# Side-chain substitutions in a nanobody against a bacterial pseudouridine synthase

Target sequence: MRLNAYLARAGVASRRKADELIKTGRVTVNGEPGQLNTFVEKRDRVELDGKPLARQPLAYVLLHKPAGVVTTASDPNGRPTVVELVSDHKTRLVPVGRLDADTTGALLLTNDGDLAHRLAHPRYEVEKIYEAEVEGEPSDDALRQLEQGVELDDGRTAPARARRLAPSRIELEIHEGKKHQVKRMLAAVGHPVVRLHRGRYAGLTLKGLGPGESRELTGAEVERLRSPRAS

Starting nanobody (VHH) sequence: EVQLVESGGGLVQAGGSLRLFCAASGFISTRDSMAWLRQAPGKRREWVALILDDGTKLYAKSVKDRFTISRDNAKNTVSLQMNSLKPEDTAIYFCAKIEIGRGKLIESWGQGTQVTVSS

Structure prediction before any mutation:
């Protein structure tokens, strides 16, 4: 493991800030000054300013993100962040992808940078299922437009599935993640979102999780996330 | 436009209690979330407590089990009960309204009230 990754996984700093700690001589490995190209082995002793940094295991946490909580690592206005809501875990976790501050629902956090990068990449077409409360009552034609694709300013959306849950409430399944995509799609068909909830992400559901609550993933769930998609 | 006014701050000894109040001068929807934040000298503002539209209460780890947020929709007020106060709780405390508008988050802030905890 690269030394800057070790520091980031331990929750001491971002990778960029970790490089600065290394460059200024604040990090040692087995008593020797760390370098930017240093690799940390299993039995190596890493210290920051003379204090030991324990090796951190990989962790995977599903959060039911509540409204008003932001997905950044820090917020200049001091709003609650998703990282703070899962800070009970012994290691620093980062969100996989983003949910808007006013959007609720399933959000994965992990210190597994390779998995996080893979899941966020568009080529993997990660499943996302949203429940939207909207203005007005979408017609069947509006639902069909959502399914066939909607022209947005950054391109036409891919085919989706839409299902009516109630007169002003729909379920929308997408496999892409354009910026603010669901909100823009619904606005484009004349039914702006009032409340948005992501009930499912990459097969993970919020069963048994209330707003602000979190759980660790099972080993089976982690293995499923790491496996190439069957389709 | 809503205006928020915090009150109830003051000087208290460690281990003591205070209750902060936040009064709003405009309509607060039942769908709005309300929060308390604080800022100690030389530090970034940090959240303390959040009450969601469904009544769910969330707390920062440093104050969990010591602080309780409450709202009274009939009086248009939010309060923060602070027990077992520590010198580290010394800060200016702010009330905030978090309203979820059409596709974006809208925030309103109060002026703040000073809480000082002596050792």
């Amino acid at each position: 493991m690269r030394l800057n990754a070790y520091l980031a996984r331990a929750g001491v700093a971002s990778r960029r800030k970790a490089d600065e700690l290394i460059k200024t001589g604040r990090v040692t490995v087995n008593g020797e000054p760390g370098q930017l190209n240093t690799f940390v082995e299993k039995r190596d002793r890493v210290e920051l300013d003379g204090k030991p940094l324990a090796r951190q295991p990989l962790a995977y946490v599903l959060l039911h993100k509540p409204a008003g909580v932001v997905t950044t690592a820090s917020d200049p206005n001091g709003r609650p962040t998703v990282v703070e809501l899962v800070s009970d875990h012994k290691t620093r976790l980062v969100p996989v992808g983003r949910l808007d501050a006013d959007t609720t629902g399933a959000l994965l956090l992990t210190n597994d940078g390779d998995l996080a990068h893979r899941l966020a990449h568009p080529r993997y077409e990660v499943e996302k299922i949203y429940e939207a409360e909207v203005e007005g009552e979408p017609s069947d034609d509006a639902l069909r437009q959502l399914e066939q694709g909607v022209e947005l300013d950054d391109g036409r959306t891919a085919p989706a599935r839409a299902r009516r849950l109630a007169p002003s409430r729909i379920e929308l399944e997408i496999h892409e993640g354009k910026k603010h995509q669901v909100k823009r799609m619904l606005a484009a068909v004349g039914h702006p979102v009032v409340r948005l909830h992501r009930g499912r992400y990459a097969g993970l559901t919020l069963k048994g999780l209330g707003p602000g609550e979190s759980r660790e993933l099972t080993g089976a769930e982690v293995e499923r996330l790491r496996s190439p998609r069957a389709s | 436009e809503v205006q928020l006014v915090e009150s109830g701050g003051g000087l208290v000894q460690a281990g003591g209690s205070l209750r902060l109040f936040c009064a709003a001068s405009g309509f607060i929807s039942t769908r709005d979330s309300m929060a308390w934040l604080r800022q100690a000298p030389g530090k970034r503002r940090e959240w303390v407590a959040l009450i969601l539209d469904d009544g769910t209460k969330l707390y920062a780890k440093s104050v969990k089990d010591r602080f309780t947020i409450s709202r009274d929709n009939a009086k248009n007020t939010v309060s923060l009960q602070m027990n077992s106060l520590k010198p580290e709780d010394t800060a200016i405390y702010f009330c905030a309204k978090i309203e979820i508008g059409r596709g974006k988050l809208i925030e309103s802030w109060g002026q703040g009230t000073q809480v000082t905890v002596s050792s």

The target was a bacterial pseudouridine synthase, an enzyme that converts uridine in RNA to pseudouridine. All structures and effects on binding were computed, and none was tested by experiment. Residues are numbered sequentially along each chain, not by an antibody scheme.

The site consisted mostly of loops. The binder's framework residue W47 lay against target R79, P80 and L85, with hydrogen bonds to E84 and the G78 backbone. In CDR2, L52 and L58 met target P66, while L105 in CDR3 rested on target G68 and A101. Binder R31 and K61 formed salt bridges with target E133 and D88, respectively, although R31 also sat near the like charge of target R195.

Each round made one substitution in the incumbent, the best design up to that point.

## Round 1: L58Q

With L58Q, predicted binding deteriorated sharply from the starting design. The CDR2 leucine had rested against target P66 and G212, whereas the glutamine variant could not be placed reliably. Proline and glycine offer no side-chain hydrogen bonds, so an amide may have been a poor exchange for a nonpolar surface.

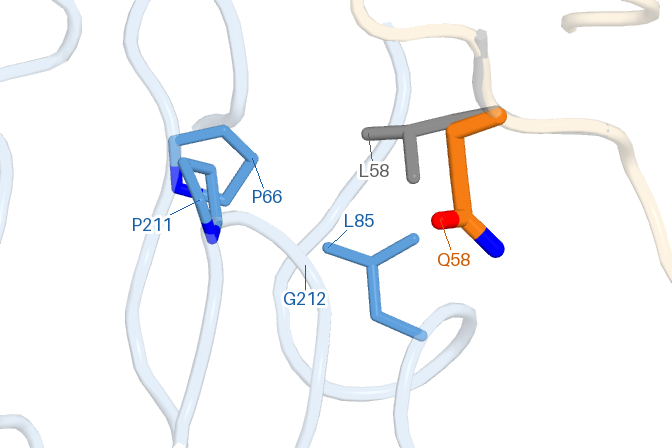
L58Q laid onto the earlier pose near target P66, L85, P211 and G212, with the old side chain gray, the new one orange and target residues blue. These views use one predicted model apiece and draw its polar contacts as dashes; the discussion ignores those that don't recur across predictions.

## Round 2: L105K

L105K was computed to be unfavorable for binding. Leucine had covered target G68 and A101, but lysine found no lasting contact. These small residues probably offered too little to repay the cost of stripping water from a charged amine.

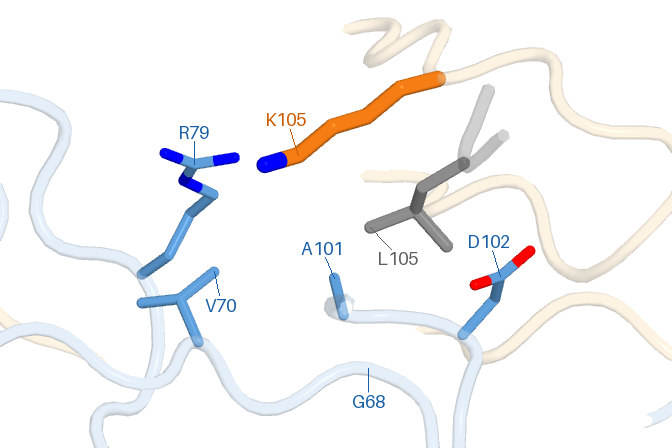
L105K beside target G68, V70, R79, A101 and D102.

## Round 3: I100R

I100R appeared to impair modelled binding severely. The CDR3 isoleucine had only grazed target A67, D102 and V194, and arginine left the binding geometry uncertain. Despite the target's acidic D102 nearby, there may have been too little room for so long a side chain.

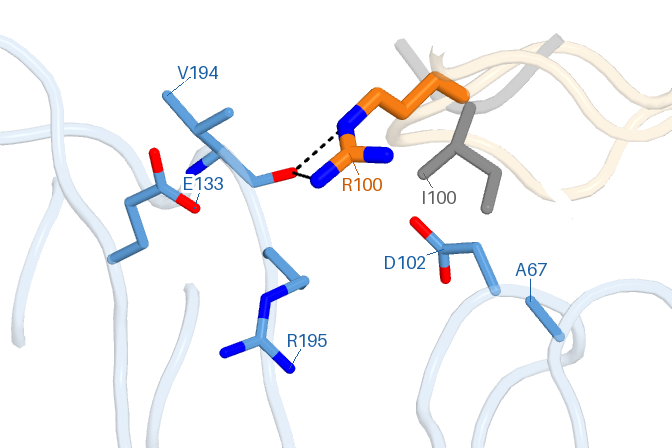
I100R among target A67, D102, E133, V194 and R195.

## Round 4: G103Y

When G103Y was introduced, the predicted complex was weaker. The CDR3 glycine had lightly touched target D102 and K183, and the tyrosine variant had no dependable placement. A large ring may have obstructed the close approach or backbone shape that glycine allows.

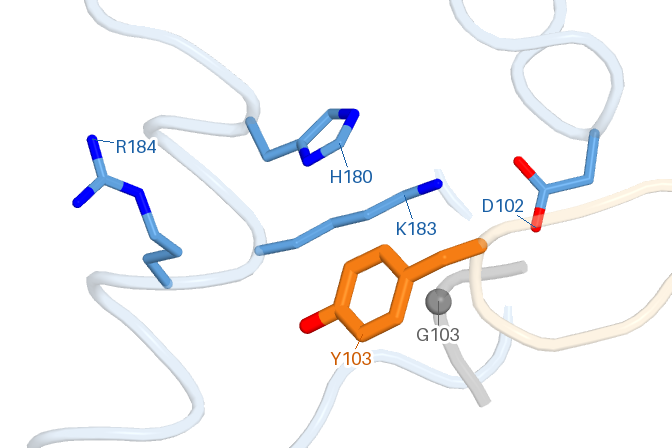
G103Y near target D102, H180, K183 and R184.

## Round 5: T56F

In simulations, the T56F variant was predicted to bind far less favorably than the incumbent. This CDR2 threonine had just reached target P211. Aromatic rings often stack on proline, but no trustworthy arrangement emerged here, leaving the cause of the loss unresolved.

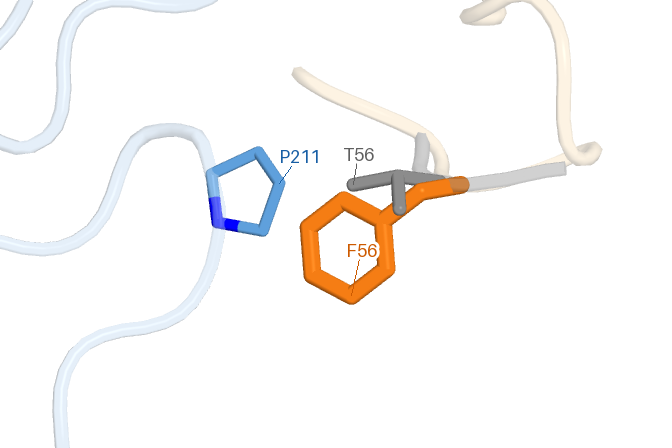
T56F laid onto the earlier pose beside target P211.

## Round 6: I100F

With I100F, predicted binding fell below that of the incumbent, still the starting design. Phenylalanine settled against target A67, which isoleucine had merely brushed along with D102 and V194. The closer contact brought no net benefit, suggesting again that added bulk was costly here.

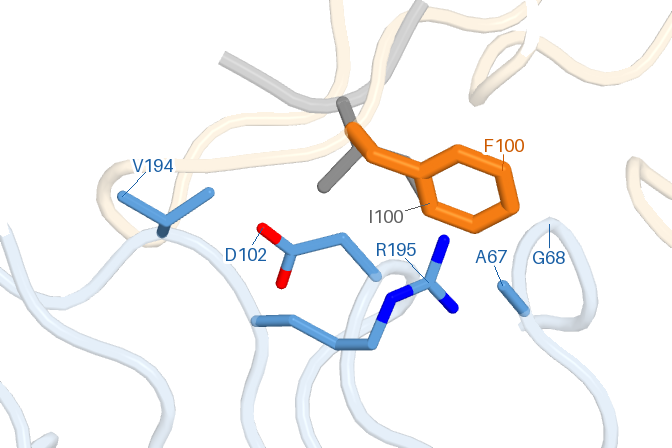
I100F with target A67, G68, D102, V194 and R195.

## Round 7: I100V

I100V was favorable for computed binding, and the variant became the incumbent. In place of isoleucine's glancing contacts, valine lay against target R195, as binder R31 now did too. The backbone of binder G103 gained hydrogen bonds to target K183 and the V193 backbone, while binder L58 lost its contact with target P66.

Valine keeps isoleucine's branched shape with one carbon fewer. The smaller residue plausibly let CDR3 seat more closely, which would also fit the losses with arginine and phenylalanine.

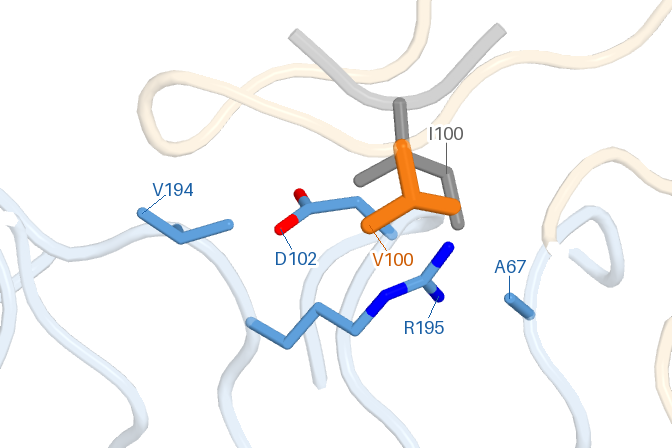
I100V beside target A67, D102, V194 and R195.

## Round 8: L105S

L105S appeared to weaken binding in the model. Serine exchanged leucine's packing against target G68, A101 and D102 for a hydrogen bond to target R79. The backbone of binder residues 101 to 103 gained hydrogen bonds to target D102, but G103 lost those to target K183 and V193. The new polar contacts apparently did not make up for what was surrendered.

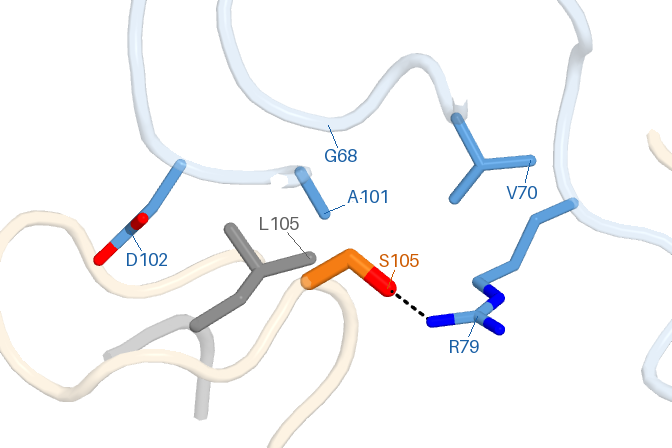
L105S near target G68, V70, R79, A101 and D102.

## Round 9: L105I

When L105I was introduced, the modelled complex was less stable. Isoleucine retained target A101 and D102 but lost G68. Binder V100 shifted from target R195 to A67, and binder G103 again lost its bonds to target K183 and V193. Since the two side chains are isomers, the loss pointed to shape: branching nearer the backbone may have displaced the loop.

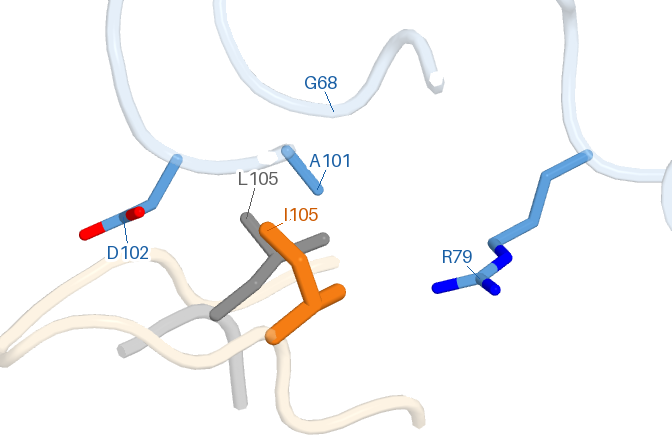
L105I with target G68, R79, A101 and D102.

## Round 10: G101R

In simulations, the G101R variant was predicted to bind more favorably than the incumbent, and the substitution was carried forward with I100V. The CDR3 glycine had skimmed target V194, whereas arginine made no persistent target contact, so the contacts did not explain the gain. Reduced loop flexibility or longer-range attraction to acidic target residues were possible contributors.

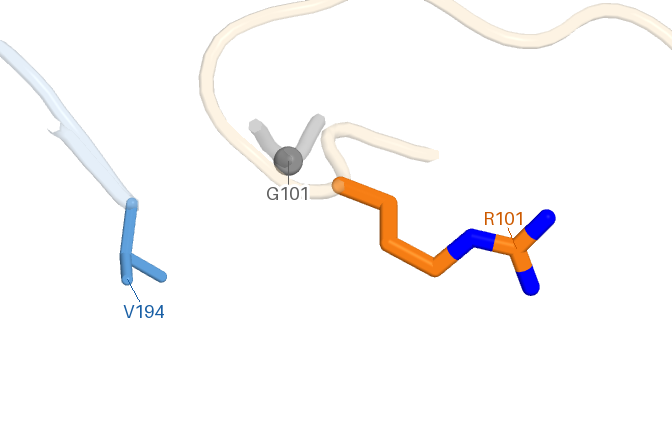
G101R beside target V194.

## Round 11: L105E

With L105E, predicted binding deteriorated greatly against the incumbent. Leucine had fitted against target G68, A101 and D102, but the glutamate variant could not be positioned with confidence. A carboxylate would be costly to bury there and might have been repelled by the target's D102.

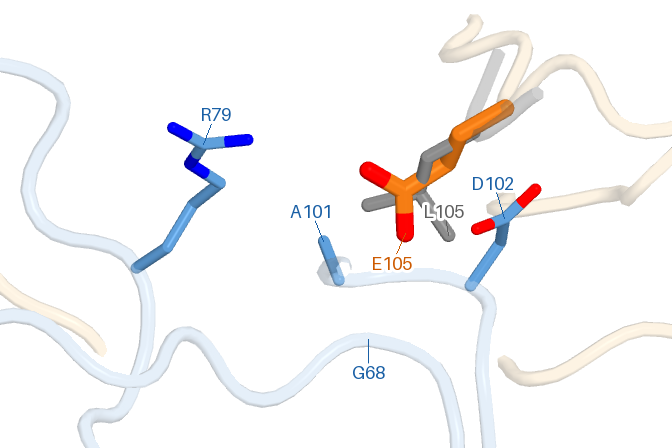
L105E among target G68, R79, A101 and D102.

## Round 12: L105F

L105F was predicted to be strongly unfavorable. The ring kept target G68 and A101 and reached R79, but gave up D102. Binder W47 lost its packing against target R79, and binder K64 lost a salt bridge with target D88. The larger side chain may have disturbed the fit well beyond its own position.

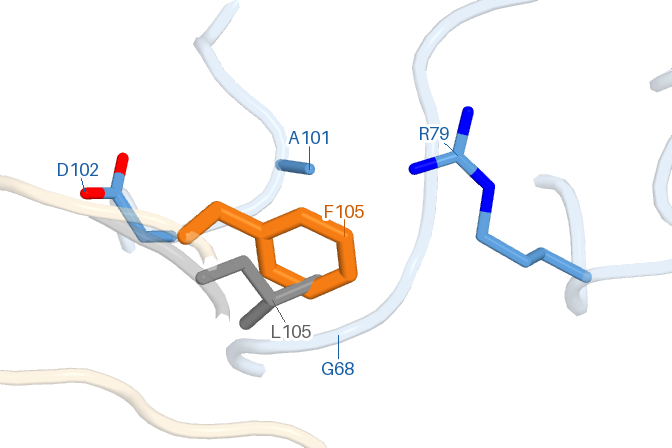
L105F near target G68, R79, A101 and D102.

## Round 13: D53P

D53P appeared to improve modelled binding and joined I100V and G101R in the incumbent. Neither aspartate nor proline held a steady contact with the target, so the interface offered no direct explanation. Proline restricts the backbone and may have steadied CDR2 beside L52, although removing a negative charge could also have mattered.

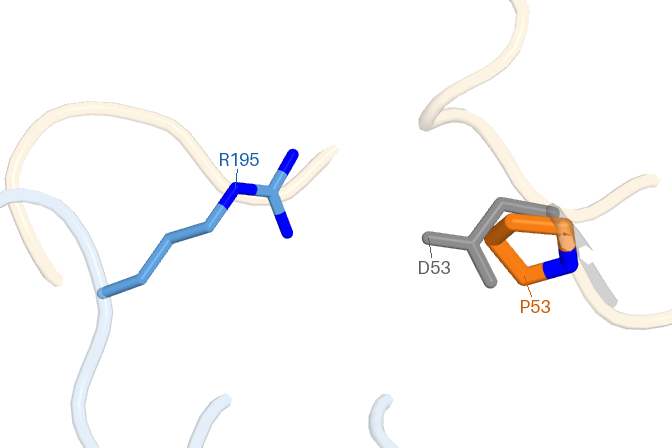
D53P with target R195.

## Round 14: L105N

When L105N was introduced, the predicted complex was much weaker. Leucine's packing against target G68, A101 and D102 gave way to faint contact with G68, R79 and A101. Binder R31 and L52 lost packing against target R195 and P211, respectively, and binder G103 lost its bond to target K183. Roughly matching leucine's size seemed insufficient without its nonpolar character.

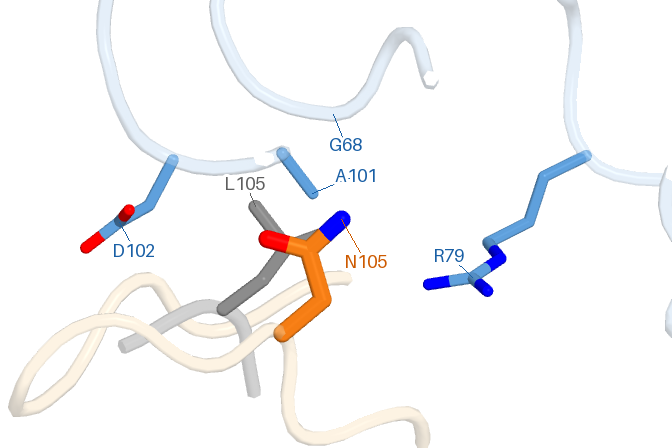
L105N beside target G68, R79, A101 and D102.

## Round 15: L52F

In simulations, the L52F variant was computed to bind much less favorably than the incumbent. Leucine had spanned target P66 and P211, whereas phenylalanine kept only P66. Binder L50 and D54 picked up target P80 and P211, respectively, but binder W47 lost target L85, and the salt bridge from binder E107 to target R79 disappeared. Accommodating the ring may have shifted the binder across the site.

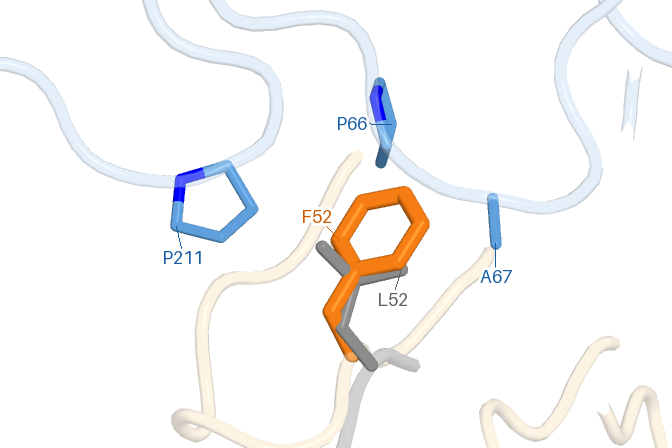
L52F near target P66, A67 and P211.

## Round 16: K57T

With K57T, predicted binding held about steady, and the incumbent kept its lysine. Neither residue at this CDR2 position engaged the target consistently, which was a likely reason that changing length and charge mattered so little.

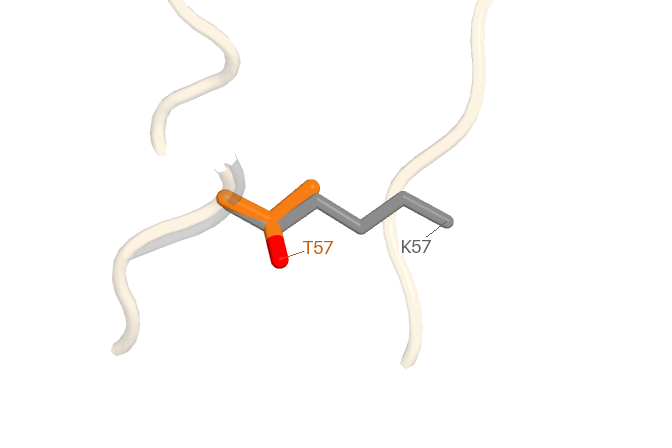
K57T, with no target residue close enough to be drawn.

## Round 17: E107D

E107D was highly unfavorable for computed binding. The CDR3 glutamate had lain against target R79 and formed a salt bridge with it, while aspartate scarcely reached target N77 and R79. Binder L37 and L105 gained contacts with target G78 and R79, respectively. However, binder R31 lost both its salt bridge to target E133 and its packing against R195, and binder L52 lost target P211. With the charge unchanged, the shorter reach was the likely cause.

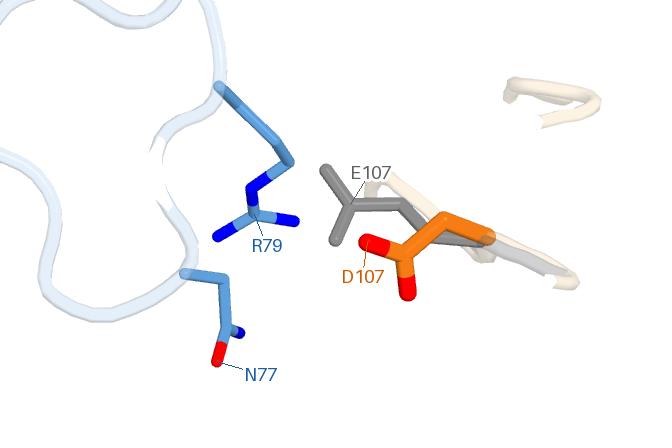
E107D near target N77 and R79, with the old binder laid onto the new pose.

## The resulting design

The best design of the series carried D53P, I100V and G101R. It was predicted to bind far better than the start, and its interface was modelled with confidence.

Final sequence: EVQLVESGGGLVQAGGSLRLFCAASGFISTRDSMAWLRQAPGKRREWVALILPDGTKLYAKSVKDRFTISRDNAKNTVSLQMNSLKPEDTAIYFCAKIEVRRGKLIESWGQGTQVTVSS

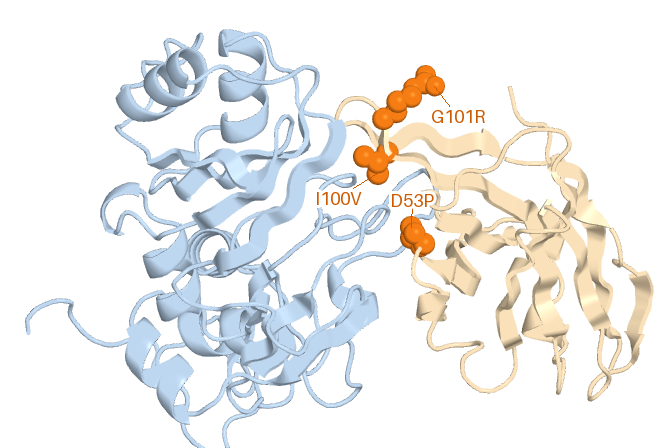
The whole final complex, with the target pale blue, the binder pale orange and the side chains from D53P, I100V and G101R as orange spheres.

## What this target wants from a binder

The predictions favored closely fitted aliphatic side chains against the target's loops. Binder L105, on target G68, A101 and D102, outranked charged, polar, aromatic and even isomeric replacements. Leucine was also preferred to phenylalanine at binder position 52, against target P66 and P211, and to glutamine at 58, finally against target L85 and G212. CDR3 did best with a compact valine at 100 and glycine at 103, whose backbone bonded to target K183, V193 and V194.

Among polar contacts, the models favored the full reach of binder E107 toward target R79. Binder R31 and R102 paired with target E133 and E135, respectively, while framework R45 and W47 held the target backbone at N77 and G78, with W47 also covering target R79, P80, E84 and L85. Those four binder positions were not varied, so their preferences remained unknown. Binder P53 and R101 were favored without any steady target contact.

The predictions argued against added bulk at binder positions 52, 56, 100, 103 and 105, against polar replacements for the leucines at 58 and 105, and against shortening the acidic side chain at 107.